# Side-chain swaps in a minibinder against a cobalamin-dependent protein

Our starting design was a three-helix minibinder of 69 residues, modelled with its second and third helices against a cobalamin-dependent protein from Streptomyces.

The target: MNDSVVIAVHPDHRATEPVGPVGTPAAAAGPVVLACVPGEQHSLALEALHAGLVELGLPTRMFGAAVPTEALTAAVRRLGPKAVLLWAQTRSTADLPLARHVADTRWGVKGARGHPAVLLGGPGWAGRPVRGMLRPPGLRDALGTLSALYDPLAPVTRS

The starting binder: MSLEEVKELFEEVNYSRLAPFFKSKEDFKSQFQDLMGFLKGSISDSDEITEEEKEIIKRILELLIRRLQ

The predicted pose of the binder on its target:
Amino acid sequence: MNDSVVIAVHPDHRATEPVGPVGTPAAAAGPVVLACVPGEQHSLALEALHAGLVELGLPTRMFGAAVPTEALTAAVRRLGPKAVLLWAQTRSTADLPLARHVADTRWGVKGARGHPAVLLGGPGWAGRPVRGMLRPPGLRDALGTLSALYDPLAPVTRS
Amino acid sequence: MSLEEVKELFEEVNYSRLAPFFKSKEDFKSQFQDLMGFLKGSISDSDEITEEEKEIIKRILELLIRRLQ
């Protein structure tokens, strides 16, 4: 991404040429990445979340059960996700160091780096320190939190 | 919301079409409990799920079956 209006890739939308010019190219919103952490074979609840996100029309990438660490970290860097939800059903699968590593991942240029929101799904994370990450208590809360990330008019409380 | 109400919704979606997705009946029961916990985390023990919530759950289950085929 250029810091000035120099040689930005001219086909911003690939082709607004038939109609008026496009303004500054905007990066497409990253997807929600869904994955069970390594060793977590139980993916049914995560599949339900996936279905709900698809029903809401949100961009998603579902990786399924027991996603290897290297695959997850490579996918996060490649996809630049808006959010990553990591599923762990039990305390023994709740890989907090991995979640922290994902939450610390950055991409893009200095001063405008992107990073994912990290959500910790499933009961495996209970009682664990989750500073800087979110732990939605259930399906409705997870859907609400994730959809709010894509709302440019996110709730602005007017008292 | 009760487990029996969610069981009814699941039966409407036809369990036999989900069976190939699971390693065993025990695996299904275990993962179904995971799903129930996830749903229940959004609904208090004293509150019943609404008819609208039931329809959302049913639709999610139907979409899940379609993806798993």
């Amino acid at each position: 991404m250029n810091d000035s209006v120099v040689i930005a890739v001219h086909p911003d939308h690939r082709a607004t040429e038939p109609v008026g010019p496009v303004g500054t190219p905007a990066a497409a919103a990253g997807p929600v990445v869904l994955a069970c952490v390594p060793g977590e074979q139980h993916s049914l609840a995560l599949e339900a979340l996936h279905a709900g996100l698809v029903e809401l029309g949100l961009p998603t990438r579902m990786f399924g059960a027991a996603v290897p660490t290297e695959a997850l970290t490579a996918a996060v860097r490649r996809l630049g996700p808006k959010a990553v939800l990591l599923w762990a059903q039990t305390r023994s699968t709740a890989d907090l160091p991995l979640a922290r590593h994902v939450a610390d991942t950055r991409w893009g240029v200095k001063g405008a780096r992107g990073h994912p929101a990290v959500l910790l799904g499933g009961p495996g994370w209970a009682g664990r320190p989750v500073r800087g990450m979110l732990r939605p208590p259930g399906l409705r809360d997870a859907l609400g939190t994730l959809s709010a990330l894509y709302d440019p008019l996110a709730p602005v409380t007017r008292s | 919301m009760s487990l029996e109400e969610v069981k009814e919704l699941f039966e409407e979606v036809n369990y036999s079409r989900l069976a190939p997705f699971f390693k065993s009946k025990e695996d299904f029961k275990s993962q179904f409990q995971d799903l129930m916990g996830f749903l229940k985390g959004s609904i208090s023990d004293s509150d019943e799920i609404t008819e609208e919530e039931k329809e959302i759950i049913k639709r999610i289950l139907e979409l899940l079956i379609r993806r798993l085929q």

Every structure and outcome here came from prediction rather than measurement. Residues belong to the binder unless I call them the target's.

On helix 2, Gln31 hydrogen-bonded to the backbone of target Ser43 and Leu44, Asp34 reached target His42 and Gln89, and Phe38 lay in a largely nonpolar patch. Phe22, Leu35 and Leu64 gathered around target Leu44, while helix 3 followed the target helix out to its Glu55. Each mutant was built on the best design so far, the current lead, and compared with it.

Mutant 1. Ile56Glu replaced a helix 3 residue that had no lasting contact with the target. Predicted binding after the swap was stronger, and this became the current lead. The glutamate found no steady partner either, but contacts shifted elsewhere: Leu35 gained target Ala45, Arg67 gained target Ala51, Ile60 traded target Ala48 for Leu139, and Arg59 stopped leaning on target Glu55. The benefit may have come from this resettling.

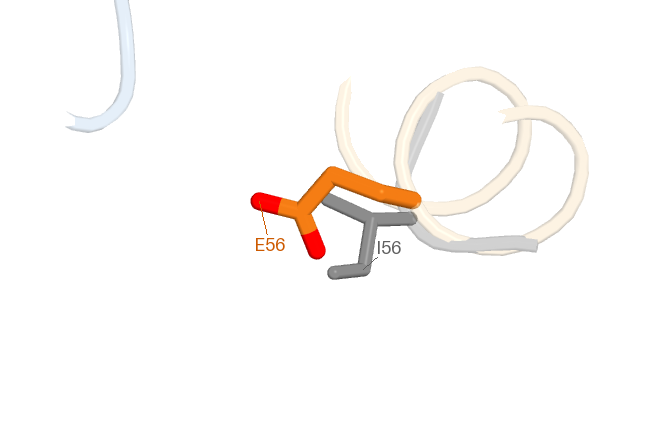
Ile56Glu, with the old binder overlaid on the new pose; old side chains are gray, new ones orange, and target residues, when near enough to draw, blue. Each close-up shows one of several predicted models, with close polar atoms joined by dashes; the text counts only contacts that most of the models share.

Mutant 2. Phe38Leu removed the helix 2 ring that lay against target Ala45, Trp87, Gly138 and Leu139. In the model, it appeared to compromise binding severely, and no reliable pose emerged. Leucine is also hydrophobic, so the patch probably needed the ring's size and flat face.

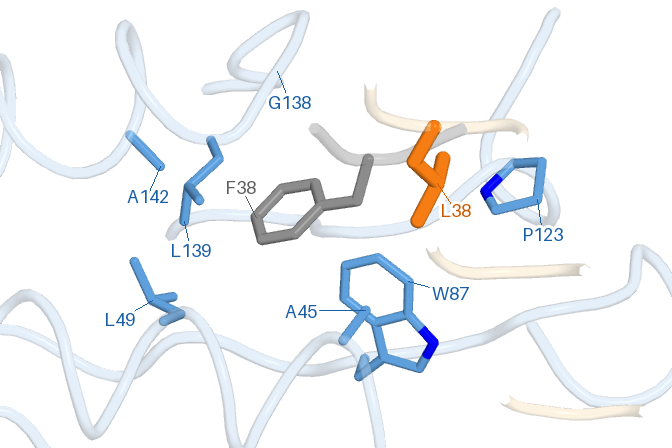
Phe38Leu among target Ala45, Trp87, Gly138 and Leu139.

Mutant 3. Phe21Lys/Asp34Glu/Ile60Phe changed all three helices. Phe21 had no regular partner, Asp34 hydrogen-bonded to target His42 and Gln89, and Ile60 touched target Leu139. Together the swaps gave an improved predicted affinity, and all were carried forward. Glu34 lay against both its target partners but bonded only to His42, while Phe60 spanned target Leu139 and Leu143. Wider hydrophobic coverage plausibly helped, though no single swap could be credited.

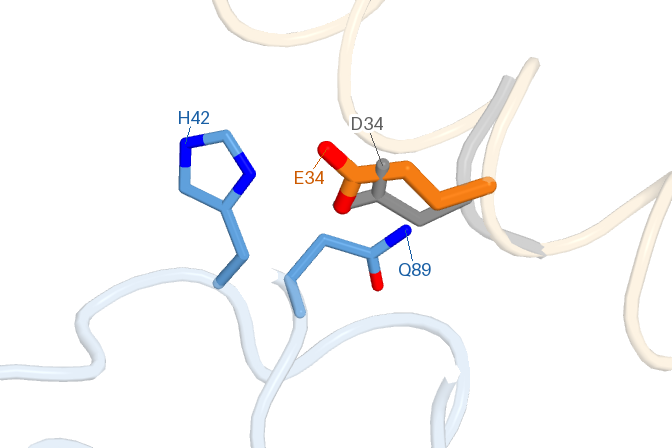
Asp34Glu beside target His42 and Gln89.

Mutant 4. Glu53Asp shortened a helix 3 residue that only grazed target Arg140. Computed binding afterward was about the same, so the current lead stood. Aspartate held no steady contact, suggesting that the glancing touch had contributed little.

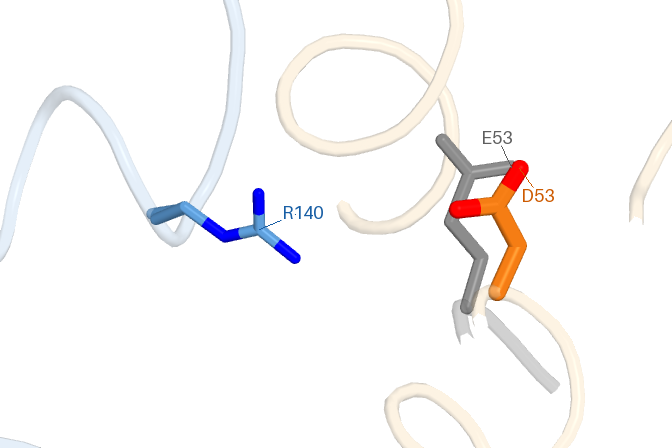
Glu53Asp near target Arg140.

Mutant 5. Arg59Leu/Leu64Phe/Arg67Glu reworked helix 3. Arg59 had no firm contact, Leu64 rested on target Leu44, Glu47 and Ala48, and Arg67 on target Ala51 and Val54. The prediction pointed to badly compromised binding, and the binder could not be placed with confidence. A ring at 64 may have crowded the target helix, or trading away two positive charges may have suited its glutamates poorly.

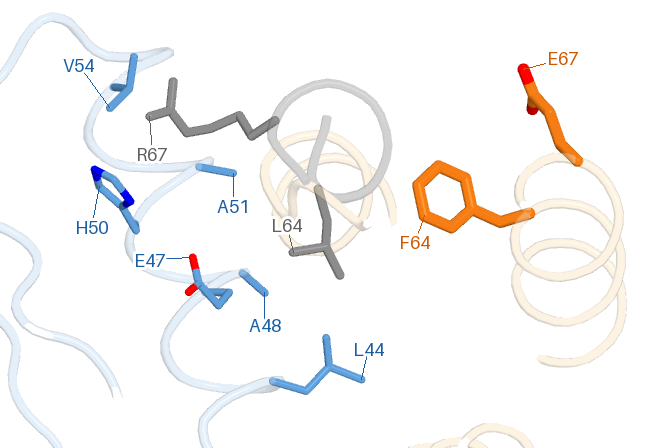
Leu64Phe and Arg67Glu, overlaid on the earlier pose, with target Leu44, Glu47, Ala48, Ala51 and Val54.

Mutant 6. In Ser30Gln/Arg59Glu/Leu68Ala, the old serine on helix 2 had brushed target His42, Arg59 was free, and Leu68, near the end of helix 3, had touched target Glu47. These swaps gave a greatly reduced expected affinity. Gln30 settled against target His42, but Ala68 made no steady contact and Leu64 lost target Ala48. The end of helix 3 may have loosened.

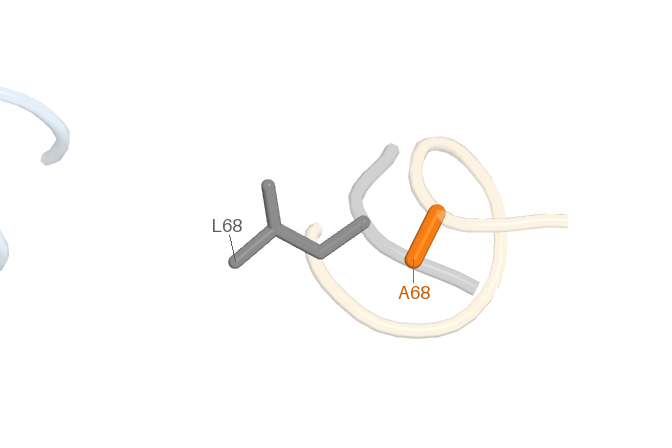
Leu68Ala, with the old binder overlaid on the new pose and no target residue near enough to draw.

Mutant 7. Ser42Leu/Arg67Val/Leu68Arg replaced a helix 2 serine that skimmed target Pro137, along with the pair covering target Glu47, Ala51 and Val54. Modelled binding was much weaker. Leu42 reached target Arg140, and Arg68 touched target Leu44 and formed a salt bridge with target Glu47. However, Val67 missed target Val54 and Leu64 lost target Ala48, so the new contacts apparently could not make up for lost packing.

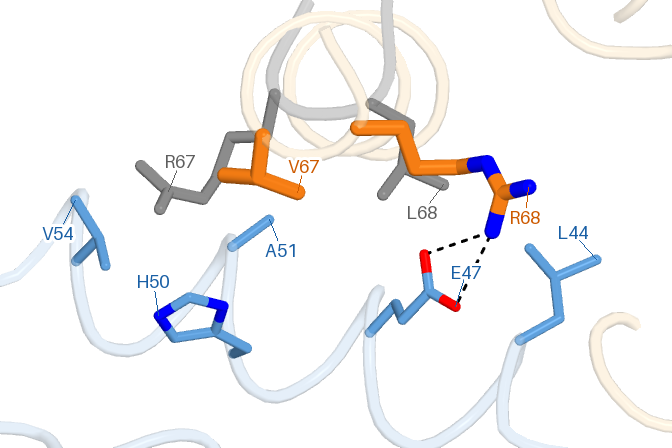
Arg67Val and Leu68Arg with target Leu44, Glu47, His50, Ala51 and Val54.

Mutant 8. Lys23Tyr/Leu63Phe/Leu68Ile altered an unengaged loop lysine and the leucines lying on target Glu55 and Glu47, respectively. By the calculation, the combination appeared to damage binding heavily. No dependable pose remained to explain why, although a bulky ring or a β-branched isoleucine might have fitted helix 3 poorly.

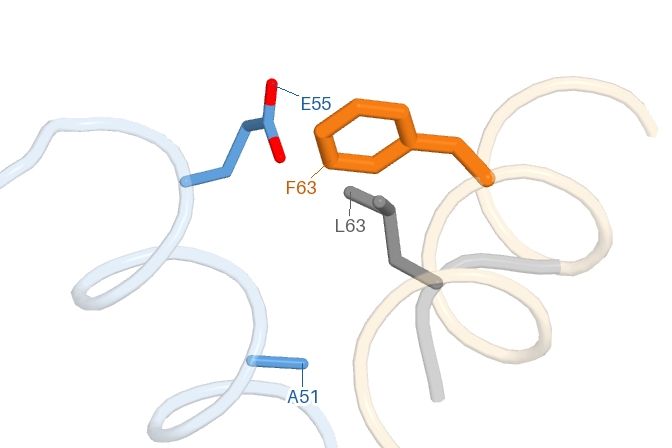
Leu63Phe beside target Ala51 and Glu55.

Mutant 9. Glu34Lys/Glu56Lys/Leu64Ile reversed two charges and reshaped a leucine. In the current lead, Glu34 bonded to target His42, Glu56 now formed a salt bridge with target Arg140, and Leu64 sat on target Leu44, Glu47 and Ala48. The swaps left predicted affinity far lower, with no trustworthy pose. Lysine at 56 would probably repel the target arginine, but either companion could also have contributed.

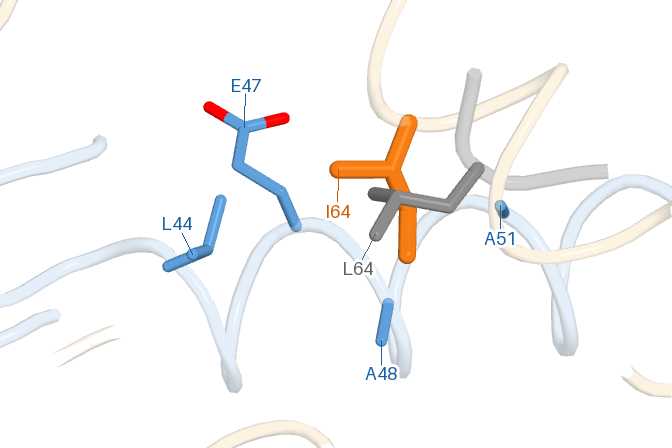
Leu64Ile with target Leu44, Glu47, Ala48 and Ala51.

Mutant 10. Lys21Asn/Phe28Lys/Glu56Gln changed a free lysine on helix 1, a helix 2 ring at the edge of target Leu44, and the partner of target Arg140. Binding afterward was predicted to be much weaker, and the pose was uncertain. Neutral glutamine cannot form a salt bridge, and a charge at 28 might have disturbed the binder's own packing.

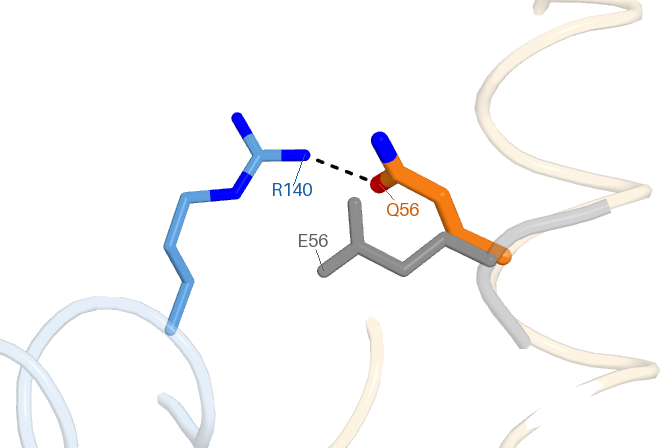
Glu56Gln beside target Arg140.

Mutant 11. Lys23Ser/Gln31His/Leu68His replaced the free loop lysine, the glutamine bonded to the backbone of target Ser43 and Leu44, and the leucine on target Glu47. In the model, binding appeared to suffer greatly, and no convincing placement was found. Losing the glutamine's hydrogen bonds was one plausible cause, though this mutant could not separate the three swaps.

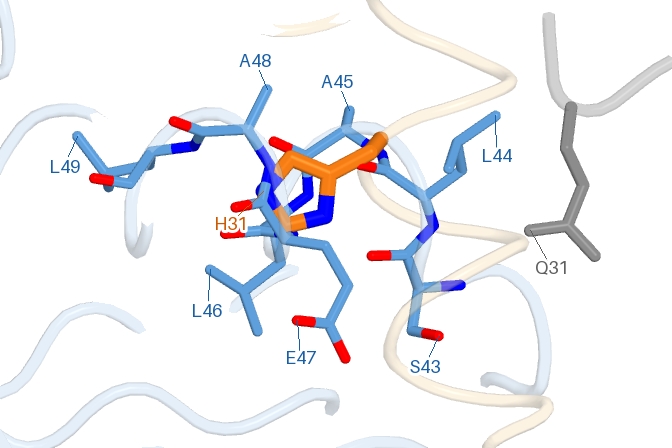
Gln31His, overlaid on the earlier pose, with target Ser43 through Leu49.

Mutant 12. Glu34Tyr/Leu68Phe put rings where the glutamate had met target His42 and Gln89 and the leucine had met target Glu47. The pair gave a sharply reduced computed affinity. Tyr34 lay on target Gln89 and Pro123, Phe68 kept target Glu47, and Arg67 gained a hydrogen bond to target His50. The missing bond to target His42 may have outweighed those contacts.

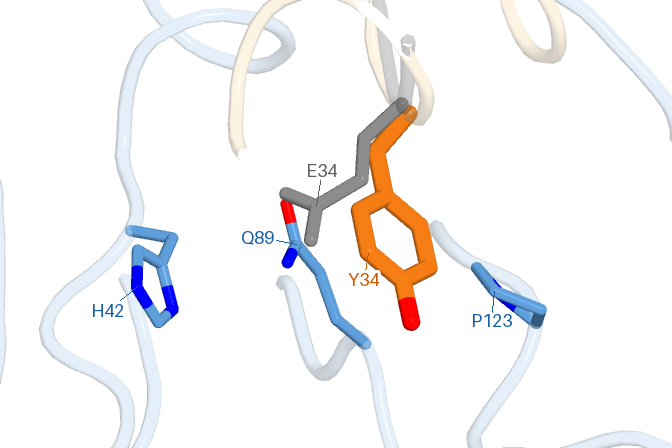
Glu34Tyr with target His42, Gln89 and Pro123.

Mutant 13. Lys21Ile changed only the helix 1 lysine, which had no steady target partner. Expected binding after this swap was far weaker. Ile21 had no partner either, yet Leu35 lost target Ala45, Arg67 lost target Val54, and Glu56 lost its salt bridge to target Arg140. The effect was presumably indirect, since local contacts did not explain it.

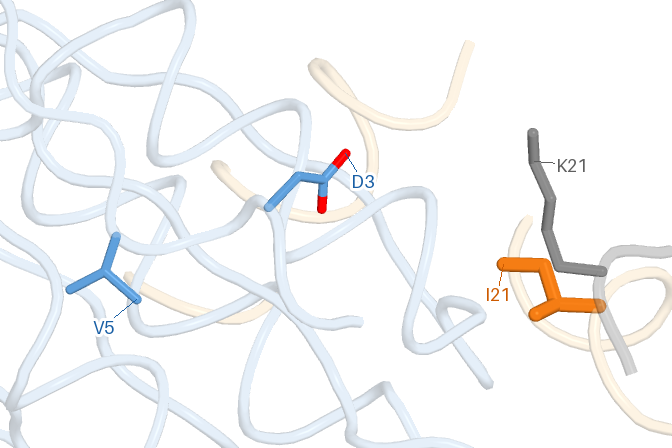
Lys21Ile with target Asp3 and Val5.

Mutant 14. Gly41Thr/Leu63His/Arg67Met replaced a helix 2 glycine just touching target Pro137 and Gly138, the leucine on target Glu55, and the arginine on target Ala51 and Val54. The prediction indicated a severe loss of binding and offered no reliable pose. Threonine may have lacked room beside the target loop, though the helix 3 swaps could equally have been responsible.

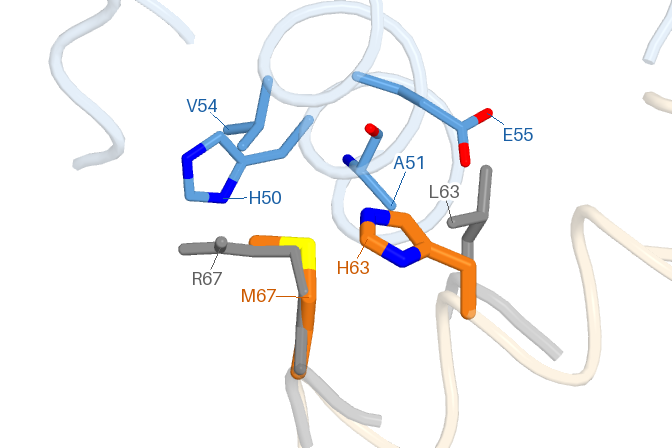
Arg67Met and Leu63His with target His50, Ala51, Val54 and Glu55.

Mutant 15. Arg66Lys exchanged positive residues at a helix 3 position with no regular contact. Introduced into the binder, it roughly conserved modelled affinity and was not carried forward. Lys66 also stayed free, which probably explained the tolerance. Ser42 gained hydrogen bonds to the backbone of target Gly138 and Arg140, without evident benefit.

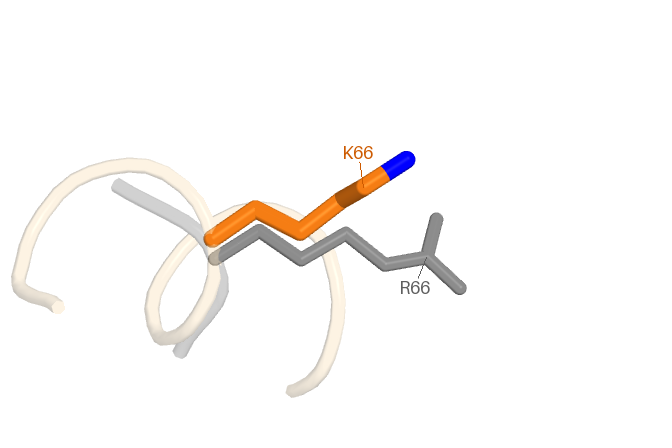
Arg66Lys, with no target residue near enough to draw.

Mutant 16. Gln31His now came alone, replacing the glutamine that nestled against target His42 and Leu44 and bonded to the target backbone. Predicted binding was much weaker, with no credible pose. This swap could therefore have sufficed to explain mutant 11. A rigid imidazole probably could not reproduce the reach and bonding geometry of glutamine's amide.

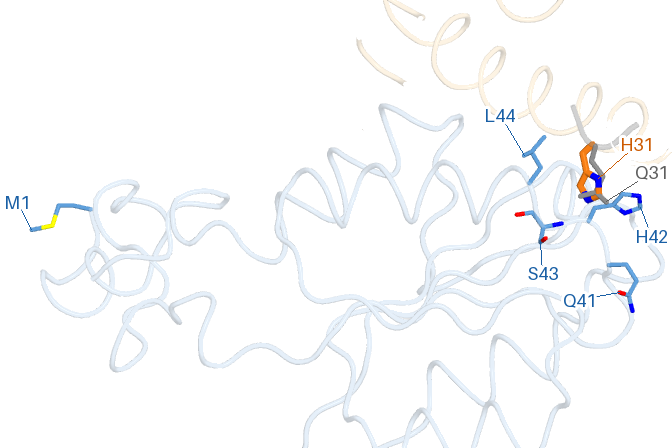
Gln31His with target Gln41, His42, Ser43 and Leu44.

Mutant 17. Leu63Ile/Leu64Arg changed neighbours on helix 3, the first touching target Glu55 and the second target Leu44, Glu47 and Ala48. By the calculation, the pair appeared to impair binding greatly. Arg64 formed a salt bridge with target Glu47 but gave up the nonpolar contacts. Ile63 disengaged, Arg67 lost target Ala51, and Phe60 moved from target Leu139 and Leu143 to Glu47 and Ala48. A charge in this hydrophobic seat may have displaced the helix.

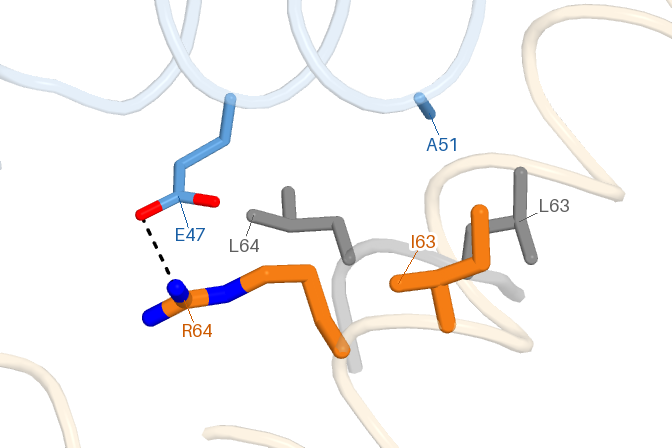
Leu64Arg and Leu63Ile with target Glu47 and Ala51, the old binder overlaid on the new pose.

Mutant 18. Ser46Pro/Leu63Ala changed an unengaged serine in the loop before helix 3 and the leucine on target Glu55. Together they gave an improved predicted affinity, making this the current lead. Pro46 made no steady contact and Ala63 still touched target Glu55. Arg66 gained a salt bridge to that glutamate, while Ser42 settled against target Arg140 and bonded to its backbone. A stiffer loop, a smaller side chain at 63, or both may have allowed a closer fit.

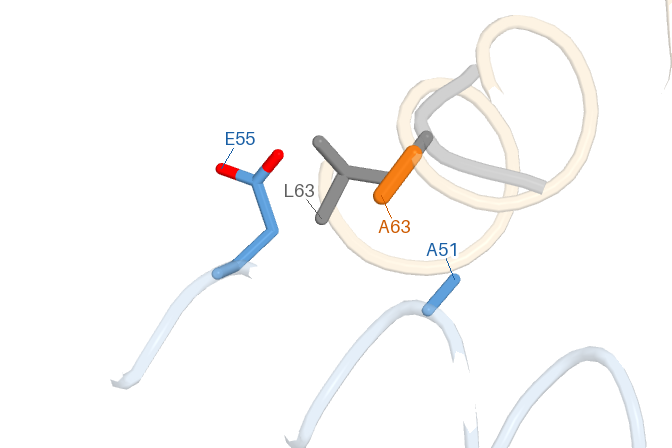
Leu63Ala beside target Ala51 and Glu55.

Mutant 19. Gln31Asn/Glu56Ile shortened the amide bonded to target Ser43 and Leu44 and removed the charge paired with target Arg140. Computed binding afterward was far weaker, and the pose was unresolved. The starting design had docked with Ile56, so asparagine's shorter reach seemed the likelier cause, although neither swap was isolated here.

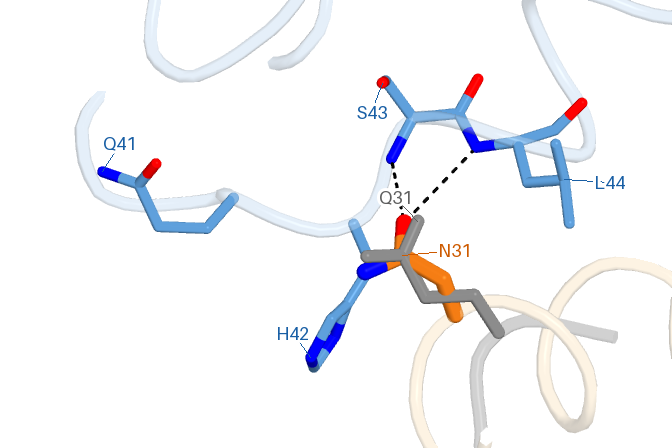
Gln31Asn with target Gln41, His42, Ser43 and Leu44.

The best design overall was mutant 18, carrying Phe21Lys/Asp34Glu/Ser46Pro/Ile56Glu/Ile60Phe/Leu63Ala. Its predicted binding was far better than the starting design's, and its interface was modelled with confidence.

Its sequence: MSLEEVKELFEEVNYSRLAPKFKSKEDFKSQFQELMGFLKGSISDPDEITEEEKEEIKRFLEALIRRLQ

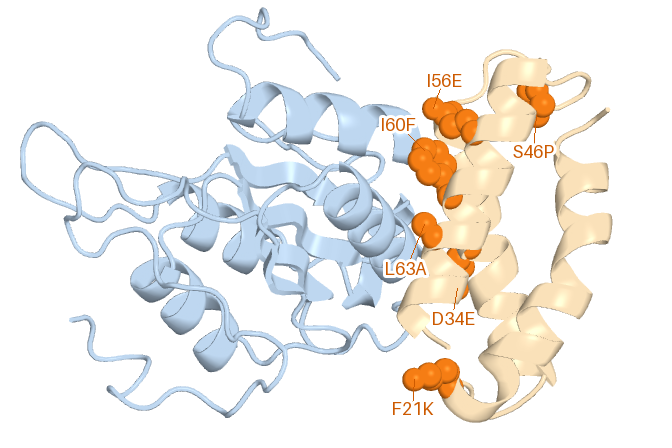
The final complex, with the target pale blue, the binder pale orange and side chains that differ from the start as orange spheres.

So what did this target want from a binder? Most clearly, the predictions favored two anchors on helix 2, each tested by a single swap: glutamine at 31 for the backbone of target Ser43 and Leu44, and phenylalanine at 38 for the patch around target Trp87 and Leu139. They also favored glutamate over isoleucine at 56, where it eventually paired with target Arg140, and lysine over isoleucine at 21, despite its lack of contacts.

With less certainty, combined swaps and modelled contacts favored an acid at 34 for target His42, a ring at 60 for target Leu139 and Leu143, and leucine at 64, joining Phe22, Phe32 and Leu35 around target Leu44. Alanine at 63 was favored together with proline at 46. Around the rim, Ser42 hydrogen-bonded to target Leu139 through Asp141, Arg66 paired with target Glu55, and Arg67 and Leu68 lay along the target helix.

The predictions argued against replacing either anchor, and against combinations that reversed the acids at 34 and 56 or disturbed 64, 67 and 68. Even a new salt bridge to target Glu47 did not rescue designs that gave up the nonpolar packing around it.